# A nanobody against a bacterial DUF493 domain

The starting design is a 123-residue nanobody (VHH) set against the strands of a bacterial DUF493 domain-containing protein. All structures and binding effects described here come from computation, with none measured.

Target: MEETENKLHLEYPCAWIYKIIGTDEDEMRMAIDEIIQDRNCLVTFSRSSRNNSYRCLNVEVIVESESHRQTLYELLKAHRAIKIIL

Starting nanobody: QVQLQESGGGLVQPGGSLRLSCAASGDTFNIFAVGWYRQAPGHQRELVAVKSSNEEIFYTESVKGRFTISRDNARKMVYLQMNSLKPEDTAVYYCNAETRTVYGGIPSLYEYWGQGTQVTVSS

In silico complex, binder last:
């Protein structure tokens, strides 16, 4: 069975959404500003939890290439304000 | 386009274990995240565990070390192993899946939920 199945074919540039989870929305928004630095970035509240322990944000950004998409992923993943990136 | 059905709930004594199962059907290839949520009477639904297709896992603090989320892609199943159960874990547990599509460069995210399965931990 071939393992190279692409589930999602991307043609660049394209829009992409990072879903991030953290505990402090202000710090998460600062992380997004530092890493993406794109005023056309759209940040929306993705709420599947109602307690104050966690915040889920959707970060929509135009990615220029697979390398660009992966770089933003790694920078977001490494930031202290972001507990998990989906 | 995705249907989820939970099973495995029941009544258990404190300290006991249960394994919840969630069967996924439909367009499961686009699932980028699966999760478990719970809702106790008089409370809002809360995140329990989430697992991404990149194998990143997050647990809410109250279940960390006791619960394990896993996914069997060949069987299209999502599991929640619950050990060392406490009365505070009493709730309806919901399976969640999120899909991602891109049409004409426009990303869309969709959420799907099961009907829930009752877990009761009685002292």

Numbering runs sequentially along each chain and follows no antibody scheme. Binder F32, A33, V50 and S52 gather around the target's last residue, L86. CDR2 reaches target Y54, Y73, K77, K83 and I84, while CDR3 lies along the target strand from A15 to K19. Each mutant changes the binder and is compared with the parent, the best design so far.

## Mutant 1: V50L and G105P

V50 in CDR2 rests against target L86, and G105 in CDR3 grazes target C14 and A15. The pair is predicted to diminish binding, and no reliable pose emerges. Leucine may crowd L86, or proline, which is rigid and lacks a backbone NH, may fit poorly beside the strand.

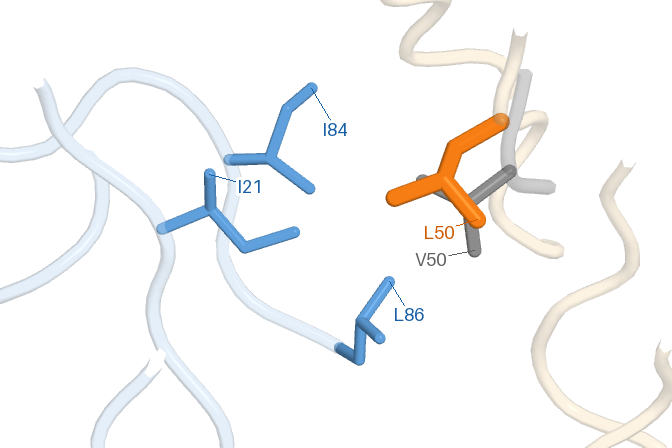
V50L is shown with target I21, I84 and L86, the old side chain in gray, the new in orange and target residues in blue. These views use one predicted model apiece and draw its polar contacts as dashes; the description keeps to bonds found in a majority of the models.

## Mutant 2: E98R and L109N

In CDR3, E98 forms a salt bridge with target K19, and L109 lies against target I17. Predicted binding falls sharply. Without a dependable pose, only chemistry offers a reason: arginine brings positive charge toward a lysine, and asparagine is a short, polar partner for isoleucine.

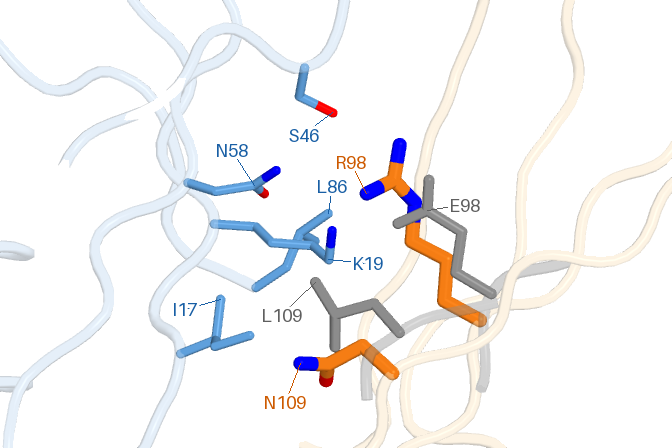
E98R and L109N are shown with target I17, K19, S46, N58 and L86.

## Mutant 3: I57R and F58H

I57 in CDR2 only brushes target I84, while F58 contacts target Y54, K83 and I84. These changes are predicted to diminish binding. The pose shifts, R57 finds no lasting partner, and H58 retains only I84. Histidine may be too polar for this largely hydrophobic patch, though the arginine could contribute.

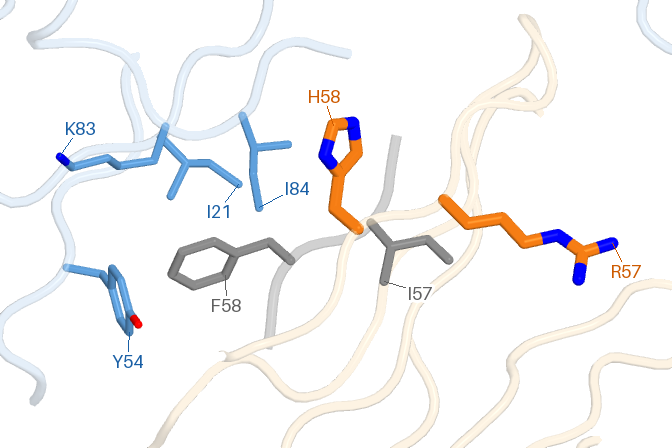
I57R and F58H are shown with target I21, Y54, K83 and I84.

## Mutant 4: I31V and P107V

I31 in CDR1 has no stable target contact, and P107 in CDR3 sits on target A15 and I17. This mutant is predicted to boost binding and becomes the parent. V107 adds target W16 to the proline's contacts, while V31 stays clear of the target. Valine favors extended backbones and may settle better along the strand, but neither change is tested alone.

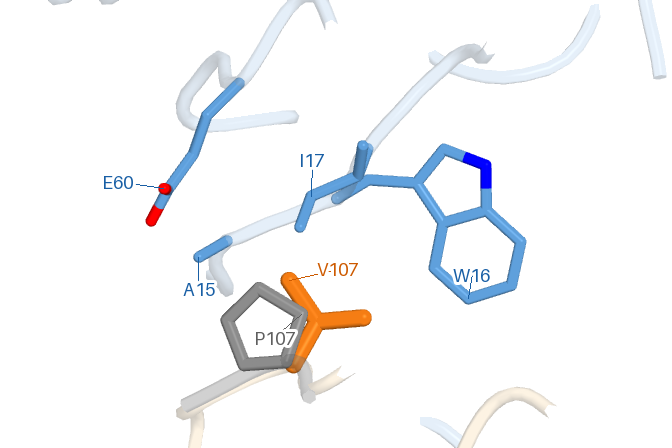
P107V is shown with target A15, W16, I17 and E60.

## Mutant 5: F29L, I57V and R100K

F29 in CDR1 touches target K7, I57 skims target I84, and R100 in CDR3 lies on target W16. Predicted binding is essentially unchanged, so the parent stays. K100 keeps W16 and hydrogen-bonds to the target's I17 backbone, V57 still skims I84, and L29 only grazes target T4. Lysine seems an adequate substitute for arginine, and the K7 contact looks dispensable.

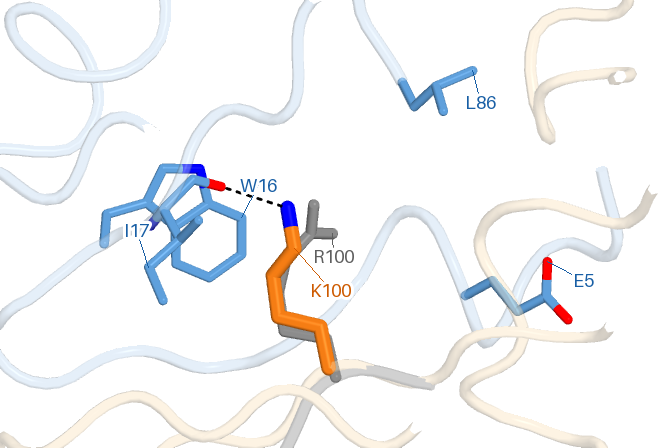
R100K is shown with target E5, W16, I17 and L86.

## Mutant 6: R100W and L109F

R100 contacts target W16, and L109 contacts target I17. Making both aromatic is predicted to diminish binding greatly. Both rings reach W16 and F109 retains I17, but the pose moves. Binder V107 loses target A15 and I17, and binder R38 approaches the like-charged target R50. The added bulk probably pushes CDR3 out of position.

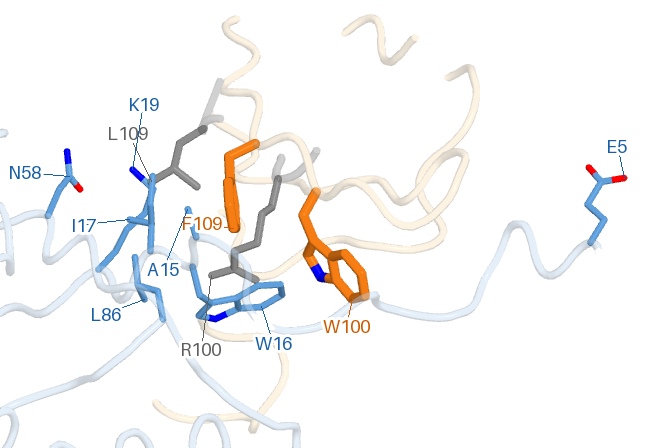
R100W and L109F are shown with target E5, A15, W16, I17, K19, N58 and L86.

## Mutant 7: F29S and G105N

F29 touches target K7, and in this parent G105 makes a backbone-to-backbone hydrogen bond with target A15. The changes are predicted to boost binding, and both carry forward. N105 keeps that bond, adds one to the target's P13 backbone, and meets target E11 and C14. S29 has no regular partner, and binder V107 gives up A15 and I17. Asparagine anchoring the loop is the likelier cause, though the serine's share is unknown.

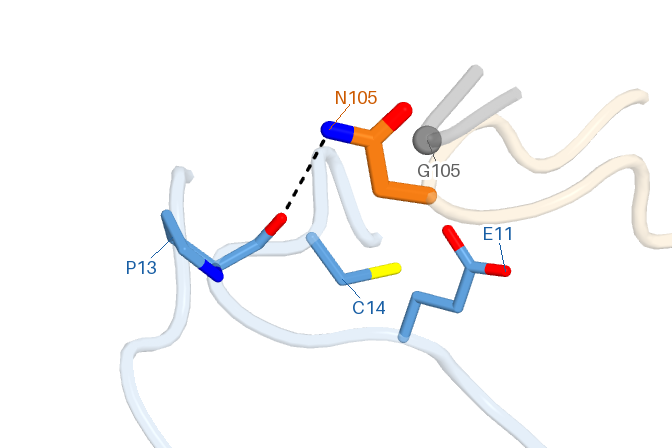
G105N is shown with target E11, P13 and C14.

## Mutant 8: V107I and L109S

V107 now rests on target W16, with L109 on target I17. A large loss of binding is predicted. I107 spans target A15 to I17, but S109 scarcely reaches I17, the pose shifts, and binder N105 loses target E11 and P13. Serine is probably too small to support this part of the loop.

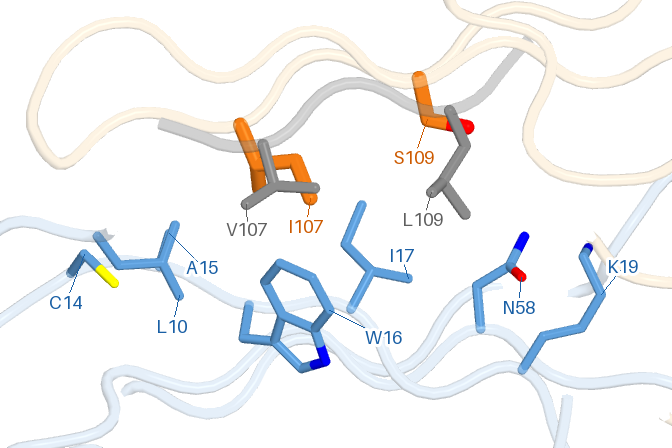
V107I and L109S are shown with target L10, C14, A15, W16, I17, K19 and N58.

## Mutant 9: F58W and E111Y

F58 nestles among target I21, Y54, K83 and I84, while E111 in CDR3 lightly touches target K19 and S46. Together the changes are predicted to diminish binding severely. W58 loses K83, and Y111 hydrogen-bonds to K19. Tryptophan may be too large for the patch, and losing an acid near K19 could add to the cost.

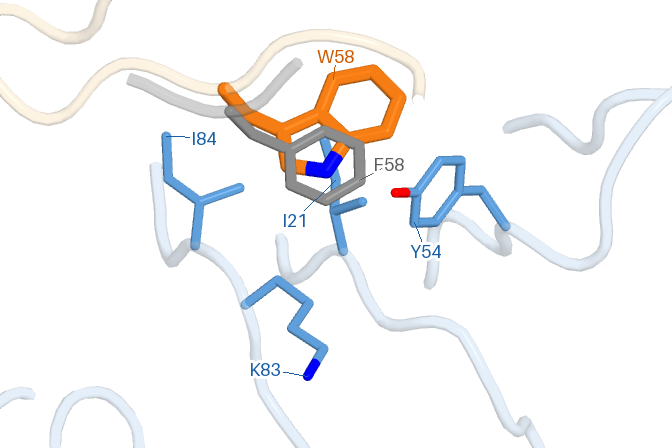
F58W is shown with target I21, Y54, K83 and I84.

## Mutant 10: N54A, E56D and F58L

In CDR2, N54 hydrogen-bonds to target Y73, and E56 pairs with target K77 while touching I84. F58 contacts target I21, Y54, K83 and I84. This set is predicted to boost binding and becomes the new parent. D56 and L58 keep their predecessors' contacts, while A54 gives up the hydrogen bond. The contacts do not explain the gain, although smaller side chains may let CDR2 sit more comfortably.

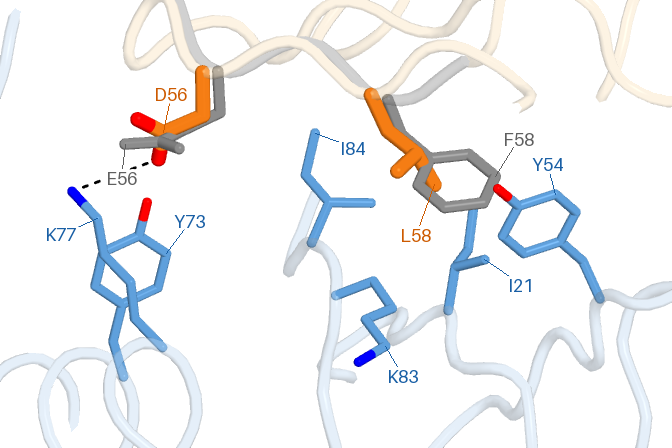
E56D and F58L are shown with target I21, Y54, Y73, K77, K83 and I84.

## Mutant 11: N105R and V107I

N105 hydrogen-bonds to the backbone of target P13 and A15 and touches C14, while V107 contacts target W16. The prediction shows no real difference in binding, and neither change is kept. R105 preserves the asparagine's contacts, and I107 adds target A15 and I17. Isoleucine is tolerated here, which points to L109S as the main problem in mutant 8.

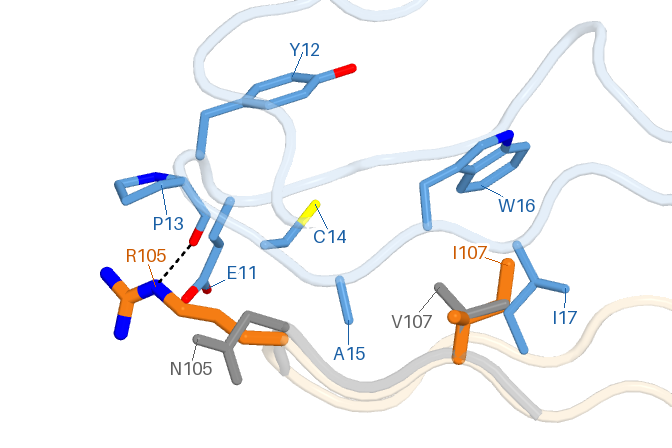
N105R and V107I are shown with target E11, Y12, P13, C14, A15, W16 and I17.

## Mutant 12: L58Y, N105K and L109R

L58 occupies the patch around target I21 and I84, N105 holds target P13 to A15, and L109 covers target I17. Binding is predicted to drop steeply, and no trustworthy pose is found. Since position 105 accepts arginine, the likelier causes are a bulky, polar-tipped ring at 58 or a positive charge beside target I17 and K19.

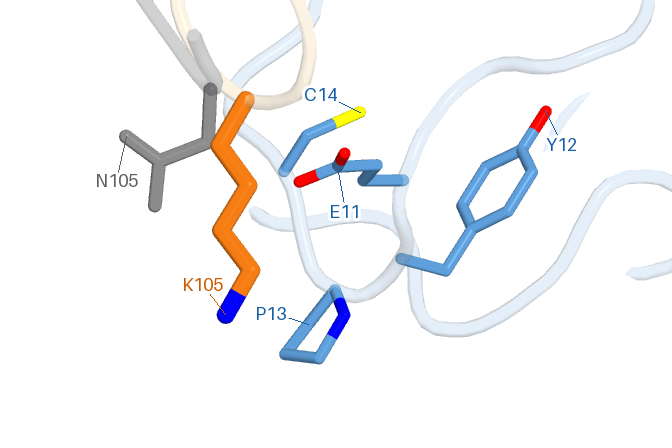
N105K is shown with target E11, Y12, P13 and C14.

## Mutant 13: E98D and E111D

E98 makes the salt bridge to target K19, and E111 now hydrogen-bonds to target S46. Shortening both leaves predicted binding about level, and the parent stands. D98 touches K19 without the bridge, and D111 loses steady contact. Neither bond appears essential, perhaps because nearby negative charge is enough to complement the lysine.

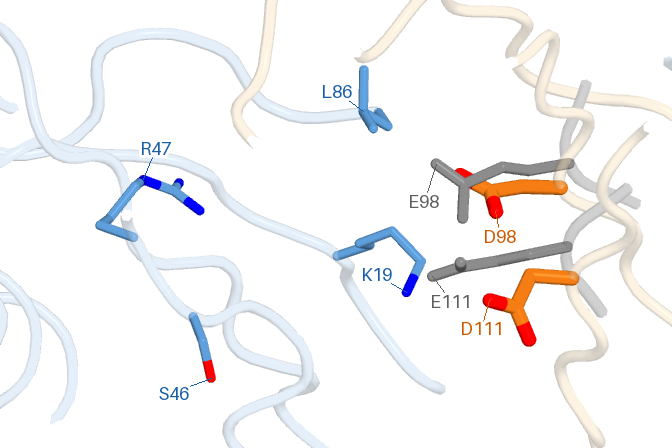
E98D and E111D are shown with target K19, S46, R47 and L86.

## Mutant 14: A54V, E98D and V102P

A54 grazes target Y73, E98 pairs with target K19, and V102 in CDR3 touches target L10. This combination is predicted neither to boost nor to diminish binding, and is set aside. V54 remains peripheral, D98 again lacks the bridge, and P102 meets target L8 instead. Trading one leucine contact for another may be an even exchange.

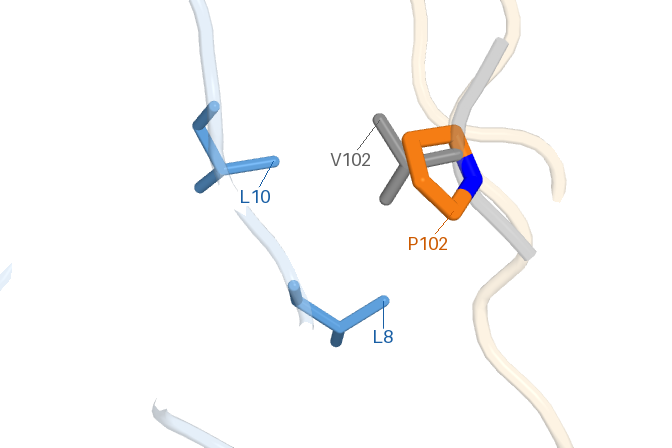
V102P is shown with target L8 and L10.

## Mutant 15: E55G and L109Q

E55 in CDR2 has no consistent target partner, and L109 lies on target I17. Predicted binding holds steady, so the parent is retained. G55 stays out of contact and Q109 keeps I17, although binder N105 loses its bond to target A15. Glutamine's methylene groups may stand in for leucine, suggesting that reach and modest bulk matter more here than strict hydrophobicity.

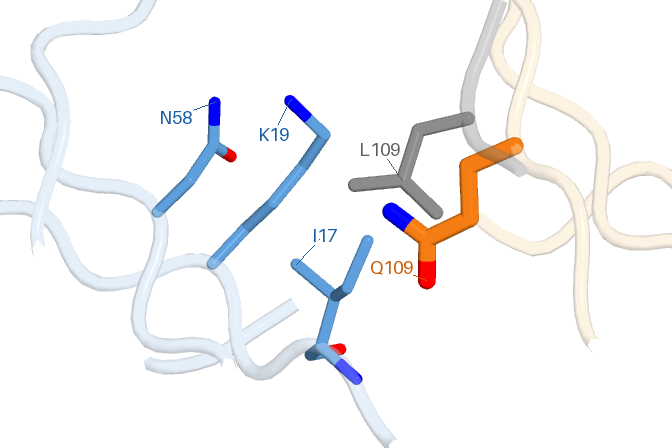
L109Q is shown with target I17, K19 and N58.

## Mutant 16: S29K, L58V and N96E

Neither S29 nor N96 in CDR3 contacts the target steadily, whereas L58 touches target I21, Y54, K83 and I84. The mutant is predicted to diminish binding. K29 remains free and E96 gains a salt bridge with target R47, but V58 loses I21 and K83. Valine may be too short to fill the patch, though the new charges could also play a part.

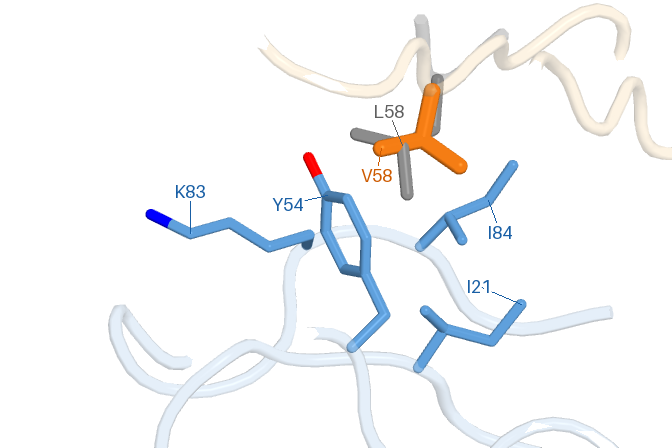
L58V is shown with target I21, Y54, K83 and I84.

## Mutant 17: T28I and S53K

T28 in CDR1 has no lasting target contact, and S53 in CDR2 just brushes target M1. Little change in binding is predicted, and the parent remains. I28 finds no partner and K53 only skims target T4, so both positions probably lie too far out to matter much.

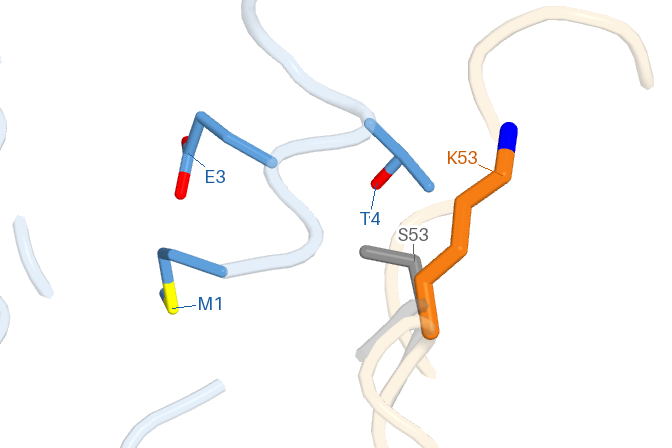
S53K is shown with target M1, E3 and T4.

## The resulting design and what the target favors

The best design overall is mutant 10, which carries F29S, I31V, N54A, E56D, F58L, G105N and P107V. It is predicted to bind far better than the start, with a confidently modelled interface.

Final nanobody: QVQLQESGGGLVQPGGSLRLSCAASGDTSNVFAVGWYRQAPGHQRELVAVKSSAEDILYTESVKGRFTISRDNARKMVYLQMNSLKPEDTAVYYCNAETRTVYGNIVSLYEYWGQGTQVTVSS

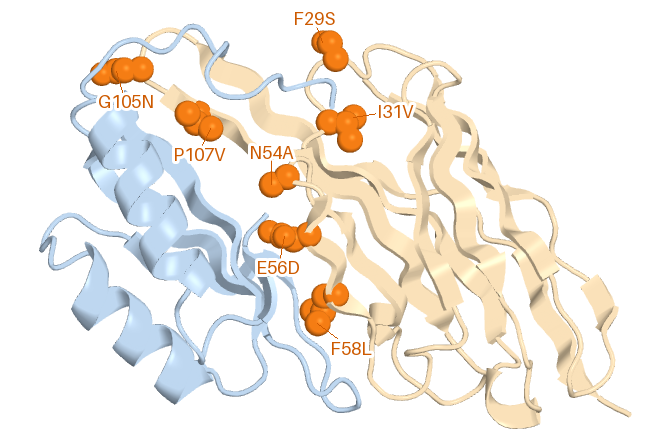
The whole final complex is shown with the target in pale blue, the binder in pale orange and side chains that differ from the start as orange spheres.

The predictions favor close, moderately sized packing on the target's strands. Binder F32, A33, V50 and S52 surround target L86 and are best left alone on present evidence. Position 58 suits leucine, or phenylalanine, against target I21, Y54, K83 and I84, with an acid at 56 facing target K77.

In CDR3, the predictions favor asparagine or arginine at 105 to bond with the target backbone at P13 and A15. Against target W16, they accept valine or isoleucine at 107 and arginine or lysine at 100. Position 109 wants leucine or glutamine over target I17, and 98 an acid near target K19.

Mutants predicted to bind less well carry histidine, valine, tyrosine or tryptophan at 58, or serine, asparagine, arginine or phenylalanine at 109. Others carry arginine at 98, tryptophan at 100, tyrosine at 111, or leucine at 50 with proline at 105. These are the choices to avoid first, bearing in mind that each appears only alongside other changes.